# A three-helix minibinder on the HPt domain of a Campylobacterota protein

Target, an HPt domain-containing protein: MLREILRDNLDELLLAIQKIARAFEIVQGQYVDAEDINQIKRMIHSLKGSLQAIGMHDEAAAAIELEEEIFRFLNNTGDKGIYIGKEEVNGWFTRLNAIEFSLKGYMF

Starting binder, 66 residues: MSDEEQLDIIFGIVEYLMSRGEFDEAEELLKKAIKKAEEEGEEEIKEILEKRLEIFYRQKERALNN

Structure prediction before any mutation:
């Protein structure tokens, strides 16, 4: 009944999630620098803040776990390029997709 | 998704908009939700939303007087 209202007001969050997913696709299977990963982490941090602000606490907790997983990955960076393996990205997608699924449940 | 869960999120969005000073947007959201509830004959939901809108106007008045 209220889904159309929620859809109209949550669409920006869905777009933010899709932008993060595209960033995951771009880095998968490539050597990247720490700033590329930091940019992704900042996008997830912003998503977390938005989810917390509107009271979607379970979804925000999932974003926190994703941010922490990527932070741990970044902390293993040396002065060489970082290889982003398929197993790493699949784990990131699993967490992001859970957030997206929940958000879509409110919207559709 | 229960109606209660939907209302909780709508109210969270209203509070977020108000915290940013976007009072017109918060008002519009509540009015659209009230209209939708009325169109669908959901009187209990409509009443809940109308009470929230009344509270919103009091909150807006306090915020603008600071």
């Amino acid at each position: 009944m209220l889904r159309e209202i929620l859809r109209d007001n949550l669409d920006e969050l869905l777009l933010a999630i899709q932008k993060i997913a595209r960033a995951f696709e771009i880095v998968q299977g490539q050597y990247v620098d720490a700033e590329d990963i930091n940019q992704i982490k900042r996008m997830i941090h912003s998503l977390k803040g938005s989810l917390q602000a509107i009271g979607m606490h379970d979804e925000a907790a999932a974003a926190i776990e994703l941010e922490e997983e990527i932070f741990r990955f970044l902390n293993n960076t040396g002065d060489k390029g970082i290889y982003i393996g398929k197993e790493e990205v699949n784990g990131w997608f699993t967490r992001l997709n859970a957030i997206e699924f929940s958000l879509k449940g409110y919207m559709f | 998704m229960s109606d209660e869960e939907q209302l909780d999120i709508i109210f969270g969005i209203v509070e977020y908009l108000m915290s940013r000073g976007e009072f017109d947007e918060a008002e519009e959201l509540l009015k659209k939700a009230i209209k939708k509830a009325e169109e669908e004959g959901e009187e209990e939901i409509k009443e809940i939303l109308e009470k929230r809108l009344e509270i919103f106007y009091r909150q807006k008045e306090r915020a603008l007087n600071n």

## The site

HPt domains are helical proteins that pass phosphoryl groups along bacterial signaling relays. The surface in play here runs along the target's first helix, from Met1 to Leu13, and takes in Ser50, Ala53, Ile54 and Met56, plus Gly105 and Tyr106 near the carboxy terminus. Most of it is greasy, with Asn9, Glu12 and Ser50 as polar points.

The starting binder has no reliable modelled position on the target, so its contacts can't be read. All structures and binding effects below are computed, not measured, and only experiments could confirm them. Each candidate is compared with the incumbent, the best design so far.

## The amino-terminal end and helix 1

The first candidate makes two swaps in the binder's helix 1, Ile9Val and Ile10Thr. What the old isoleucines touch is unknown, because the starting pose is unsettled. The pair is predicted to bind worse, and the incumbent stays. The new pose is no clearer, so the contacts don't explain the result. Both swaps do trim greasy bulk, and threonine adds a polar group, which may suit an oily surface poorly.

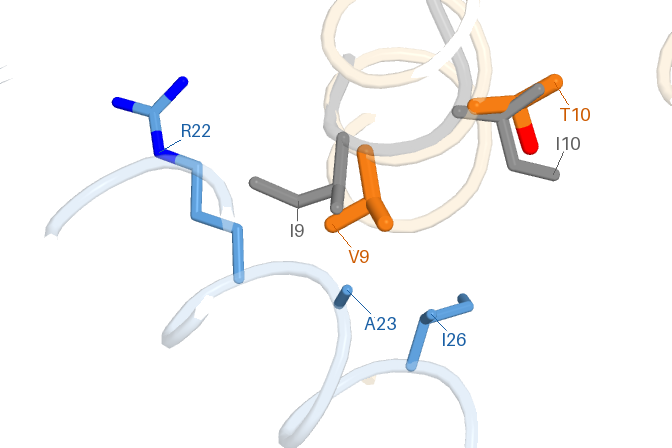
Ile9Val and Ile10Thr near target Arg22, Ala23 and Ile26, with the old binder laid onto the new pose; old side chains are gray, new ones orange and target residues blue. In every panel, a dashed line is a polar contact in that particular model; a bond that most other predictions lack is treated as absent in the text.

The second candidate is Met1Pro, in the loop that leads into helix 1. Again, the old residue has no readable contacts. The swap is predicted to strengthen binding, and Pro1 is carried forward. The pose is now clear enough to read, and Pro1 rests against the target's Gly105 and Tyr106. A compact, nonpolar residue probably sits well beside that aromatic ring.

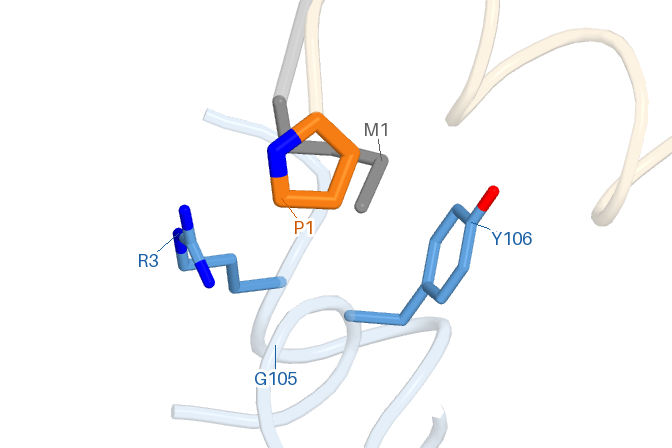
Met1Pro beside target Arg3, Gly105 and Tyr106.

## Helix 2 and the loop after it

Next come Lys36Phe and Glu40Leu, both in the binder's helix 2. In the incumbent, Lys36 forms a salt bridge with the target's Glu4, while Glu40 lies along the target's Met1. Together the swaps are predicted to weaken binding, so neither is kept. Leu40 still covers Met1, but Phe36 only grazes Glu4. Losing the charge pairing is a plausible cause, though the two swaps were not separated.

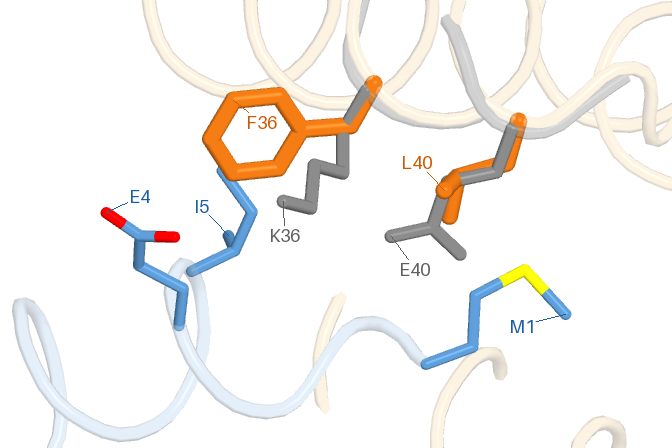
Lys36Phe and Glu40Leu near target Met1, Glu4 and Ile5.

The following candidate pairs Ile10Leu in helix 1 with Glu42Ser in the loop after helix 2. Ile10 sits against the target's Ile5 and Leu6, and Glu42 against its Met1. The predicted effect is close to nil, and the incumbent is unchanged. Leu10 keeps Leu6 but gives up Ile5, which Lys36 now covers, and Ser42 has only a faint contact with Met1. The gain at Lys36 may offset these small losses.

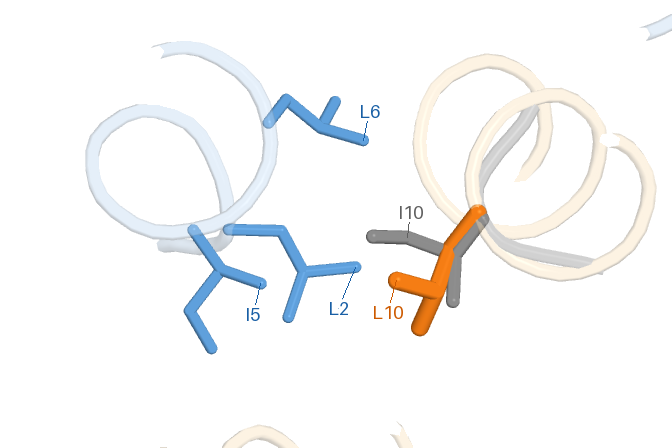
Ile10Leu near target Leu2, Ile5 and Leu6.

Leu29Tyr is a single swap in helix 2, where Leu29 lies against the target's Ile5 and Asn9. The predicted effect is strongly negative, and Leu29 stays. The model no longer settles on a dependable pose, so there are no new contacts to read. Tyrosine is larger than leucine and carries a hydroxyl, and this spot may have no room for it.

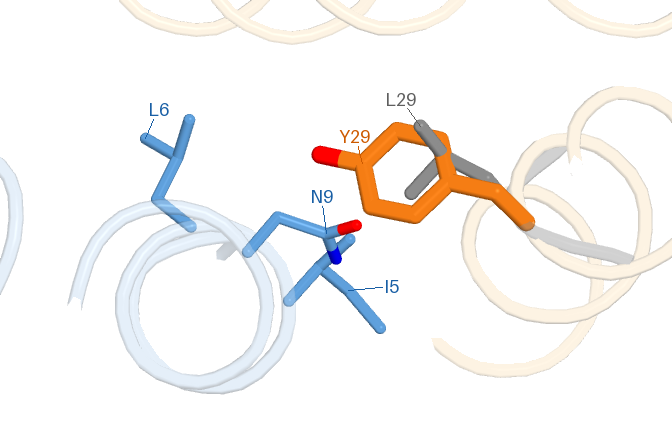
Leu29Tyr, laid onto the earlier design's pose, near target Ile5, Leu6 and Asn9.

## Asn9 and the middle of the interface

Leu17Tyr changes a helix 1 residue that has no lasting contact with the target. This candidate is predicted to bind about as well as the incumbent, which stays in place. Tyr17 does reach the target, with a hydrogen bond to Asn9, and the binder's Ala33 settles against Ile5. These added contacts bring no predicted gain here, and nothing in the modelled interface shows why.

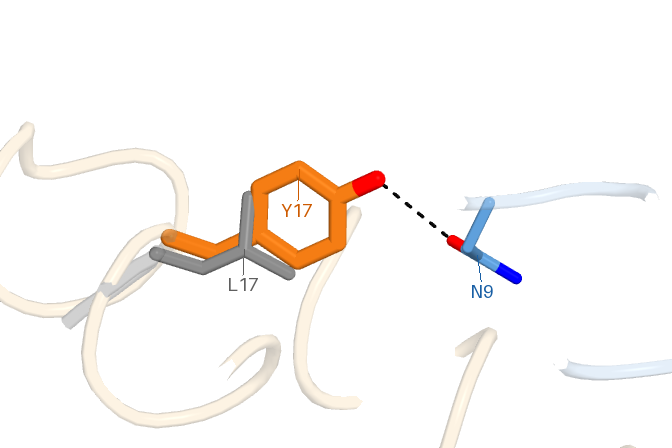
Leu17Tyr near target Asn9.

Leu29Glu returns to the helix 2 position that covers the target's Ile5 and Asn9. It is predicted to bind far worse, and Leu29 is retained. Once more the pose becomes too uncertain to read. A charged side chain facing greasy Ile5 is a likely culprit.

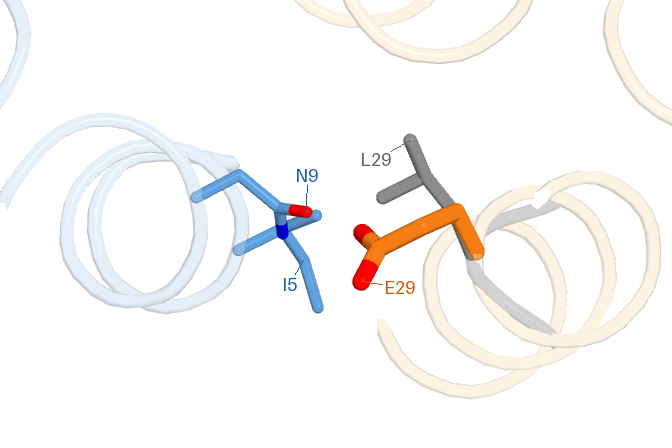
Leu29Glu, laid onto the earlier design's pose, near target Ile5 and Asn9.

## The close approach at Ala53 and Ile54

Another candidate joins Gly12Ala in helix 1 with Glu40Lys in helix 2. Gly12 passes near the target's Ala53 and Ile54 with only slight contact, and Glu40 lies along Met1. The pair is predicted to weaken binding greatly, and both old residues stay. No trustworthy pose remains. Alanine's extra methyl may crowd a tight spot, but Glu40Lys could also contribute.

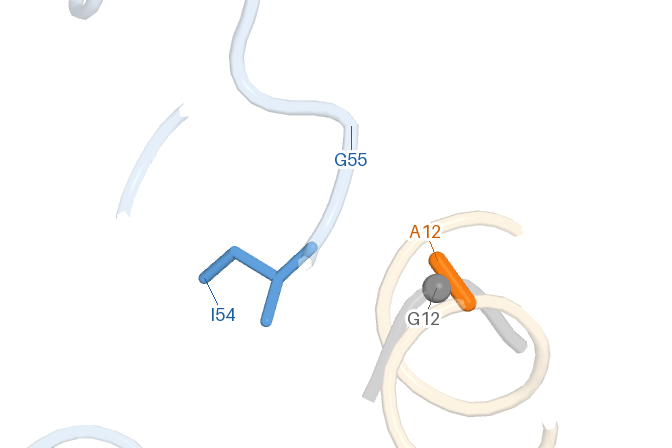
Gly12Ala near target Ile54 and Gly55.

Gly12Val tests the same glycine, beside Ala53 and Ile54, with no other change. The predicted effect is again strongly negative, and Gly12 remains. The pose is lost here too. Since valine does this alone, added bulk at position 12 is the simplest explanation.

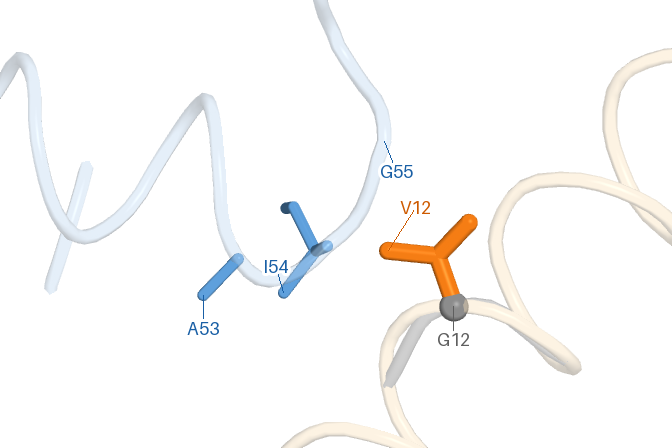
Gly12Val, laid onto the earlier design's pose, near target Ala53, Ile54 and Gly55.

## Leu2, and the greasy strip beside it

Gln6Tyr alters a helix 1 residue whose side chain hydrogen-bonds to the backbone of the target's Leu2 while resting against Leu2 and Leu6. It is predicted to bind far worse, so Gln6 is kept. The binding pose can no longer be trusted. Tyrosine's bulky ring probably can't take the place of glutamine's slimmer chain.

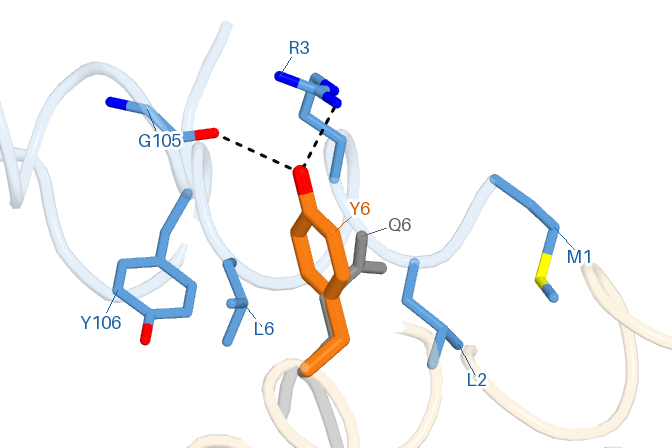
Gln6Tyr near target Met1, Leu2, Arg3, Leu6, Gly105 and Tyr106.

The next candidate combines Ile9Leu in helix 1 with Leu29Ile in helix 2. Ile9 touches the target's Leu6, Met56 and Tyr106; Leu29 touches Ile5 and Asn9. Together they are predicted to bind better, and both join the incumbent. Leu9 keeps all three neighbors and adds Ile54, whereas Ile29 holds on to Asn9 but not Ile5. The wider reach of Leu9 may account for the predicted gain, though neither swap was tried alone.

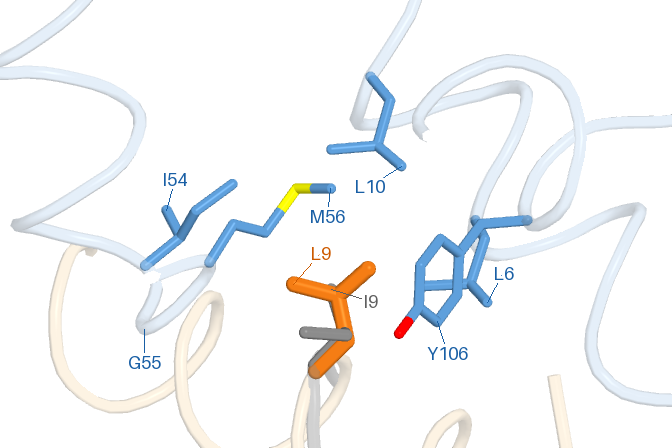
Ile9Leu near target Leu6, Leu10, Ile54, Gly55, Met56 and Tyr106.

## The Glu12 and Ser50 edge

Tyr16Trp and Leu17Tyr are neighboring swaps in helix 1. Tyr16 lies against the target's Ala53 and Ile54, while Leu17 has no lasting contact. The predicted effect is strongly positive, and both swaps are carried forward. Trp16 keeps Ala53 and Ile54, adds Glu12 and Ser50, and hydrogen-bonds to Ser50. Tyr17 hydrogen-bonds to Asn9 and rests on it.

Other contacts shift as well. The binder's Arg20 forms a salt bridge with Glu12, Ile29 regains Ile5, and Pro1 trades Gly105 for Arg3. Leu17Tyr alone made little predicted difference in an earlier incumbent, so the larger aromatic surface of Trp16, or the two swaps acting together, is the likelier source of the predicted gain.

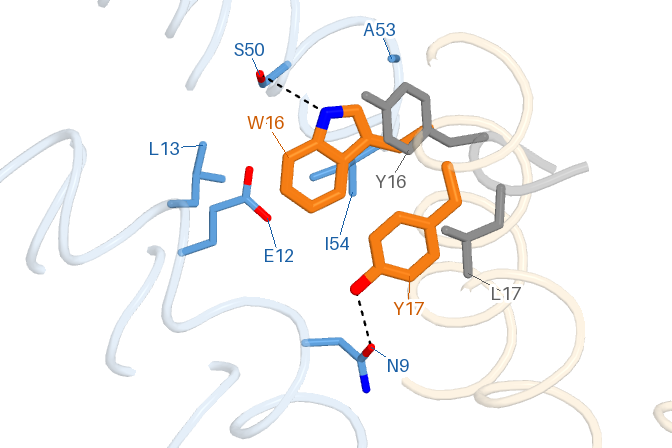
Tyr16Trp and Leu17Tyr near target Asn9, Glu12, Leu13, Ser50, Ala53 and Ile54.

## Back along the binder's first helix

Gln6Asn revisits the side chain that hydrogen-bonds to Leu2's backbone and touches Leu2 and Leu6. The swap is predicted to weaken binding, and Gln6 stays. Asn6 still rests on both leucines, but the hydrogen bond is gone; elsewhere, Trp16 picks up Leu13. Asparagine is one carbon shorter, and probably falls short of the backbone.

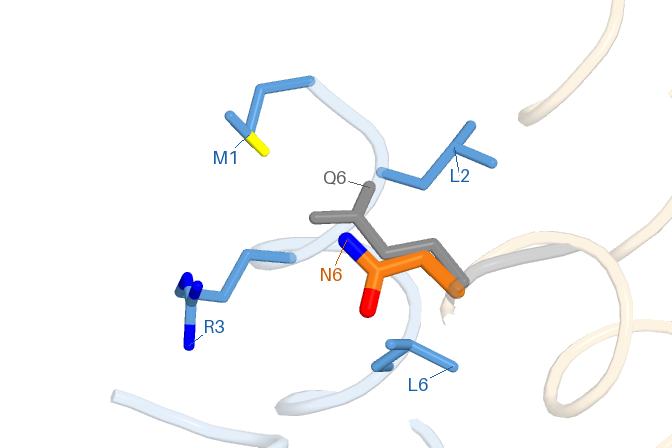
Gln6Asn near target Met1, Leu2, Arg3 and Leu6.

Asp3Pro and Leu7Ala come as a pair near the start of helix 1. Asp3 has no steady contact, while Leu7 covers the target's Leu2. This candidate is predicted to bind worse, and the incumbent holds. Pro3 and Ala7 each make only passing contact with Leu2, and Pro1 loses Arg3. Alanine's smaller side chain covers less of Leu2, a probable part of the cost, but Asp3Pro was not tested separately.

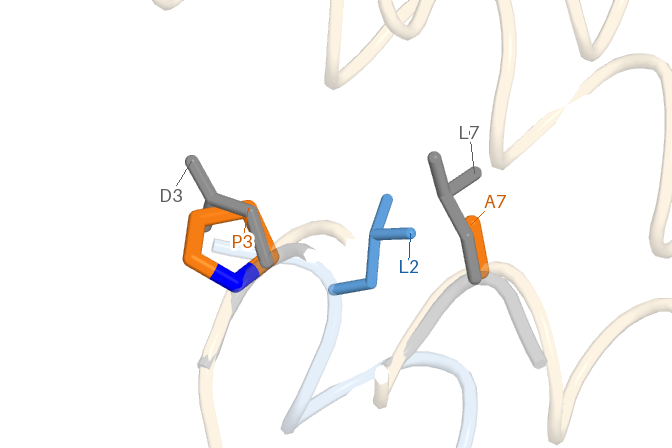
Leu7Ala and Asp3Pro near target Leu2.

Arg20Glu in helix 1 is joined by Ile29Ser in helix 2. Arg20 pairs with the target's Glu12, and Ile29 sits on Ile5 and Asn9. The two are predicted to bind far worse, and both old residues stay. No dependable pose survives. Glu20 would set like charges near each other at Glu12, and that may hurt, but the share owed to Ile29Ser is unknown.

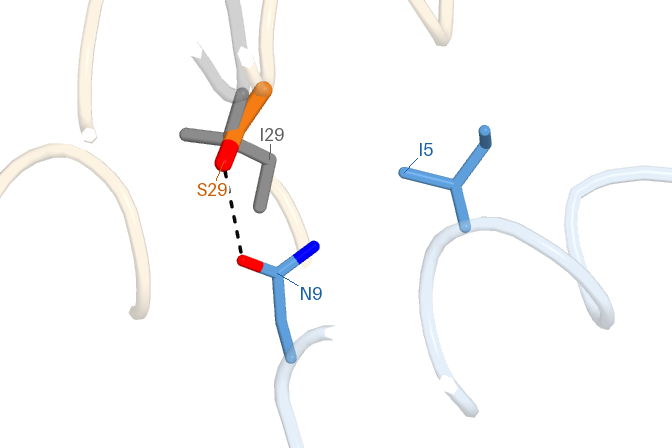
Ile29Ser near target Ile5 and Asn9.

Ile13Ser and Arg20Lys both fall in helix 1. Ile13 nestles among the target's Asn9, Leu10 and Ile54, and Arg20 makes the salt bridge to Glu12. Together they are predicted to weaken binding greatly, so the incumbent is unchanged. The pose again becomes unreadable. Lysine keeps the positive charge, so the loss of greasy bulk at position 13 is the likelier suspect, though this is unproven.

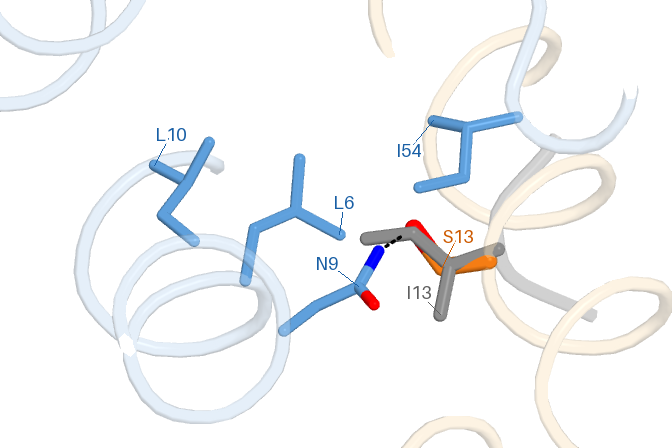
Ile13Ser near target Leu6, Asn9, Leu10 and Ile54.

Gln6Glu tries another side chain at the Leu2 contact, where Gln6 bonds to the backbone and rests on Leu2 and Leu6. Its predicted binding is about level with the incumbent's, and Gln6 stays. Glu6 keeps the hydrogen bond and both greasy contacts. Similar length and polarity probably let it stand in for glutamine.

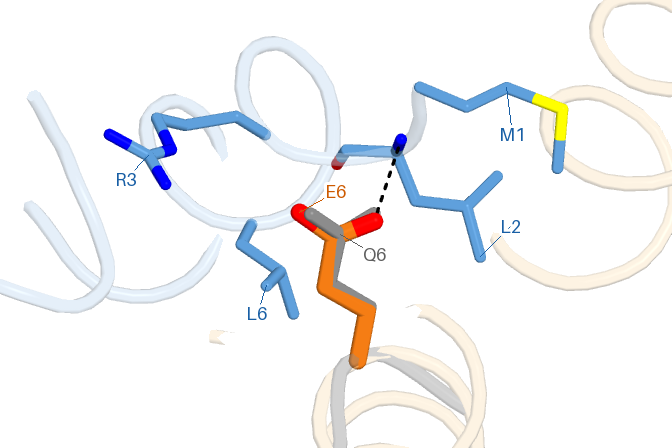
Gln6Glu near target Met1, Leu2, Arg3 and Leu6.

## The design that stands

The overall best is the incumbent set by Tyr16Trp and Leu17Tyr, which also carries Met1Pro, Ile9Leu and Leu29Ile. It is predicted to bind far better than the starting binder, and its modelled pose is a confident one.

Final binder: PSDEEQLDLIFGIVEWYMSRGEFDEAEEILKKAIKKAEEEGEEEIKEILEKRLEIFYRQKERALNN

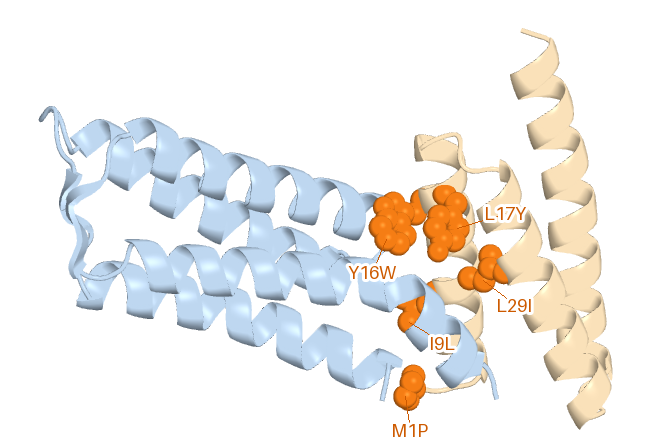
The whole final complex, with the target in pale blue, the binder in pale orange and the side chains that differ from the start as orange spheres.

## What this target wants from a binder

The predictions favor a helix 1 that lays greasy side chains along the target's first helix. Leu7, Leu9, Ile10 and Ile13 cover Leu2, Ile5, Leu6, Leu10 and Ile54. Position 10 seems to accept leucine as well as isoleucine, while the predicted losses with Leu7Ala and Ile13Ser argue for keeping bulk there, with the caution that each had a partner swap.

Position 6 needs a polar side chain of glutamine's length: glutamate is predicted to serve about equally, asparagine to be worse and tyrosine far worse. Position 12 is best left as glycine, since valine alone is predicted to cost a great deal. Position 29 favors leucine or isoleucine against Ile5 and Asn9, and both tyrosine and glutamate fail there in the predictions.

At the far edge, a large aromatic at position 16 suits Ala53, Ile54 and Ser50, with Tyr17 beside it on Asn9. Arg20 matches the charge of Glu12, though its own value was never isolated. Pro1 is favored over methionine near Tyr106. Around the target's Met1, the binder's Lys36, Ala37, Glu40, Glu42 and Ile45 form a looser rim, where the evidence is thinner because every swap tested came with another.

What to avoid, on these predictions, is bulk at position 12, charge at position 29, and a shortened or ring-bearing side chain at position 6.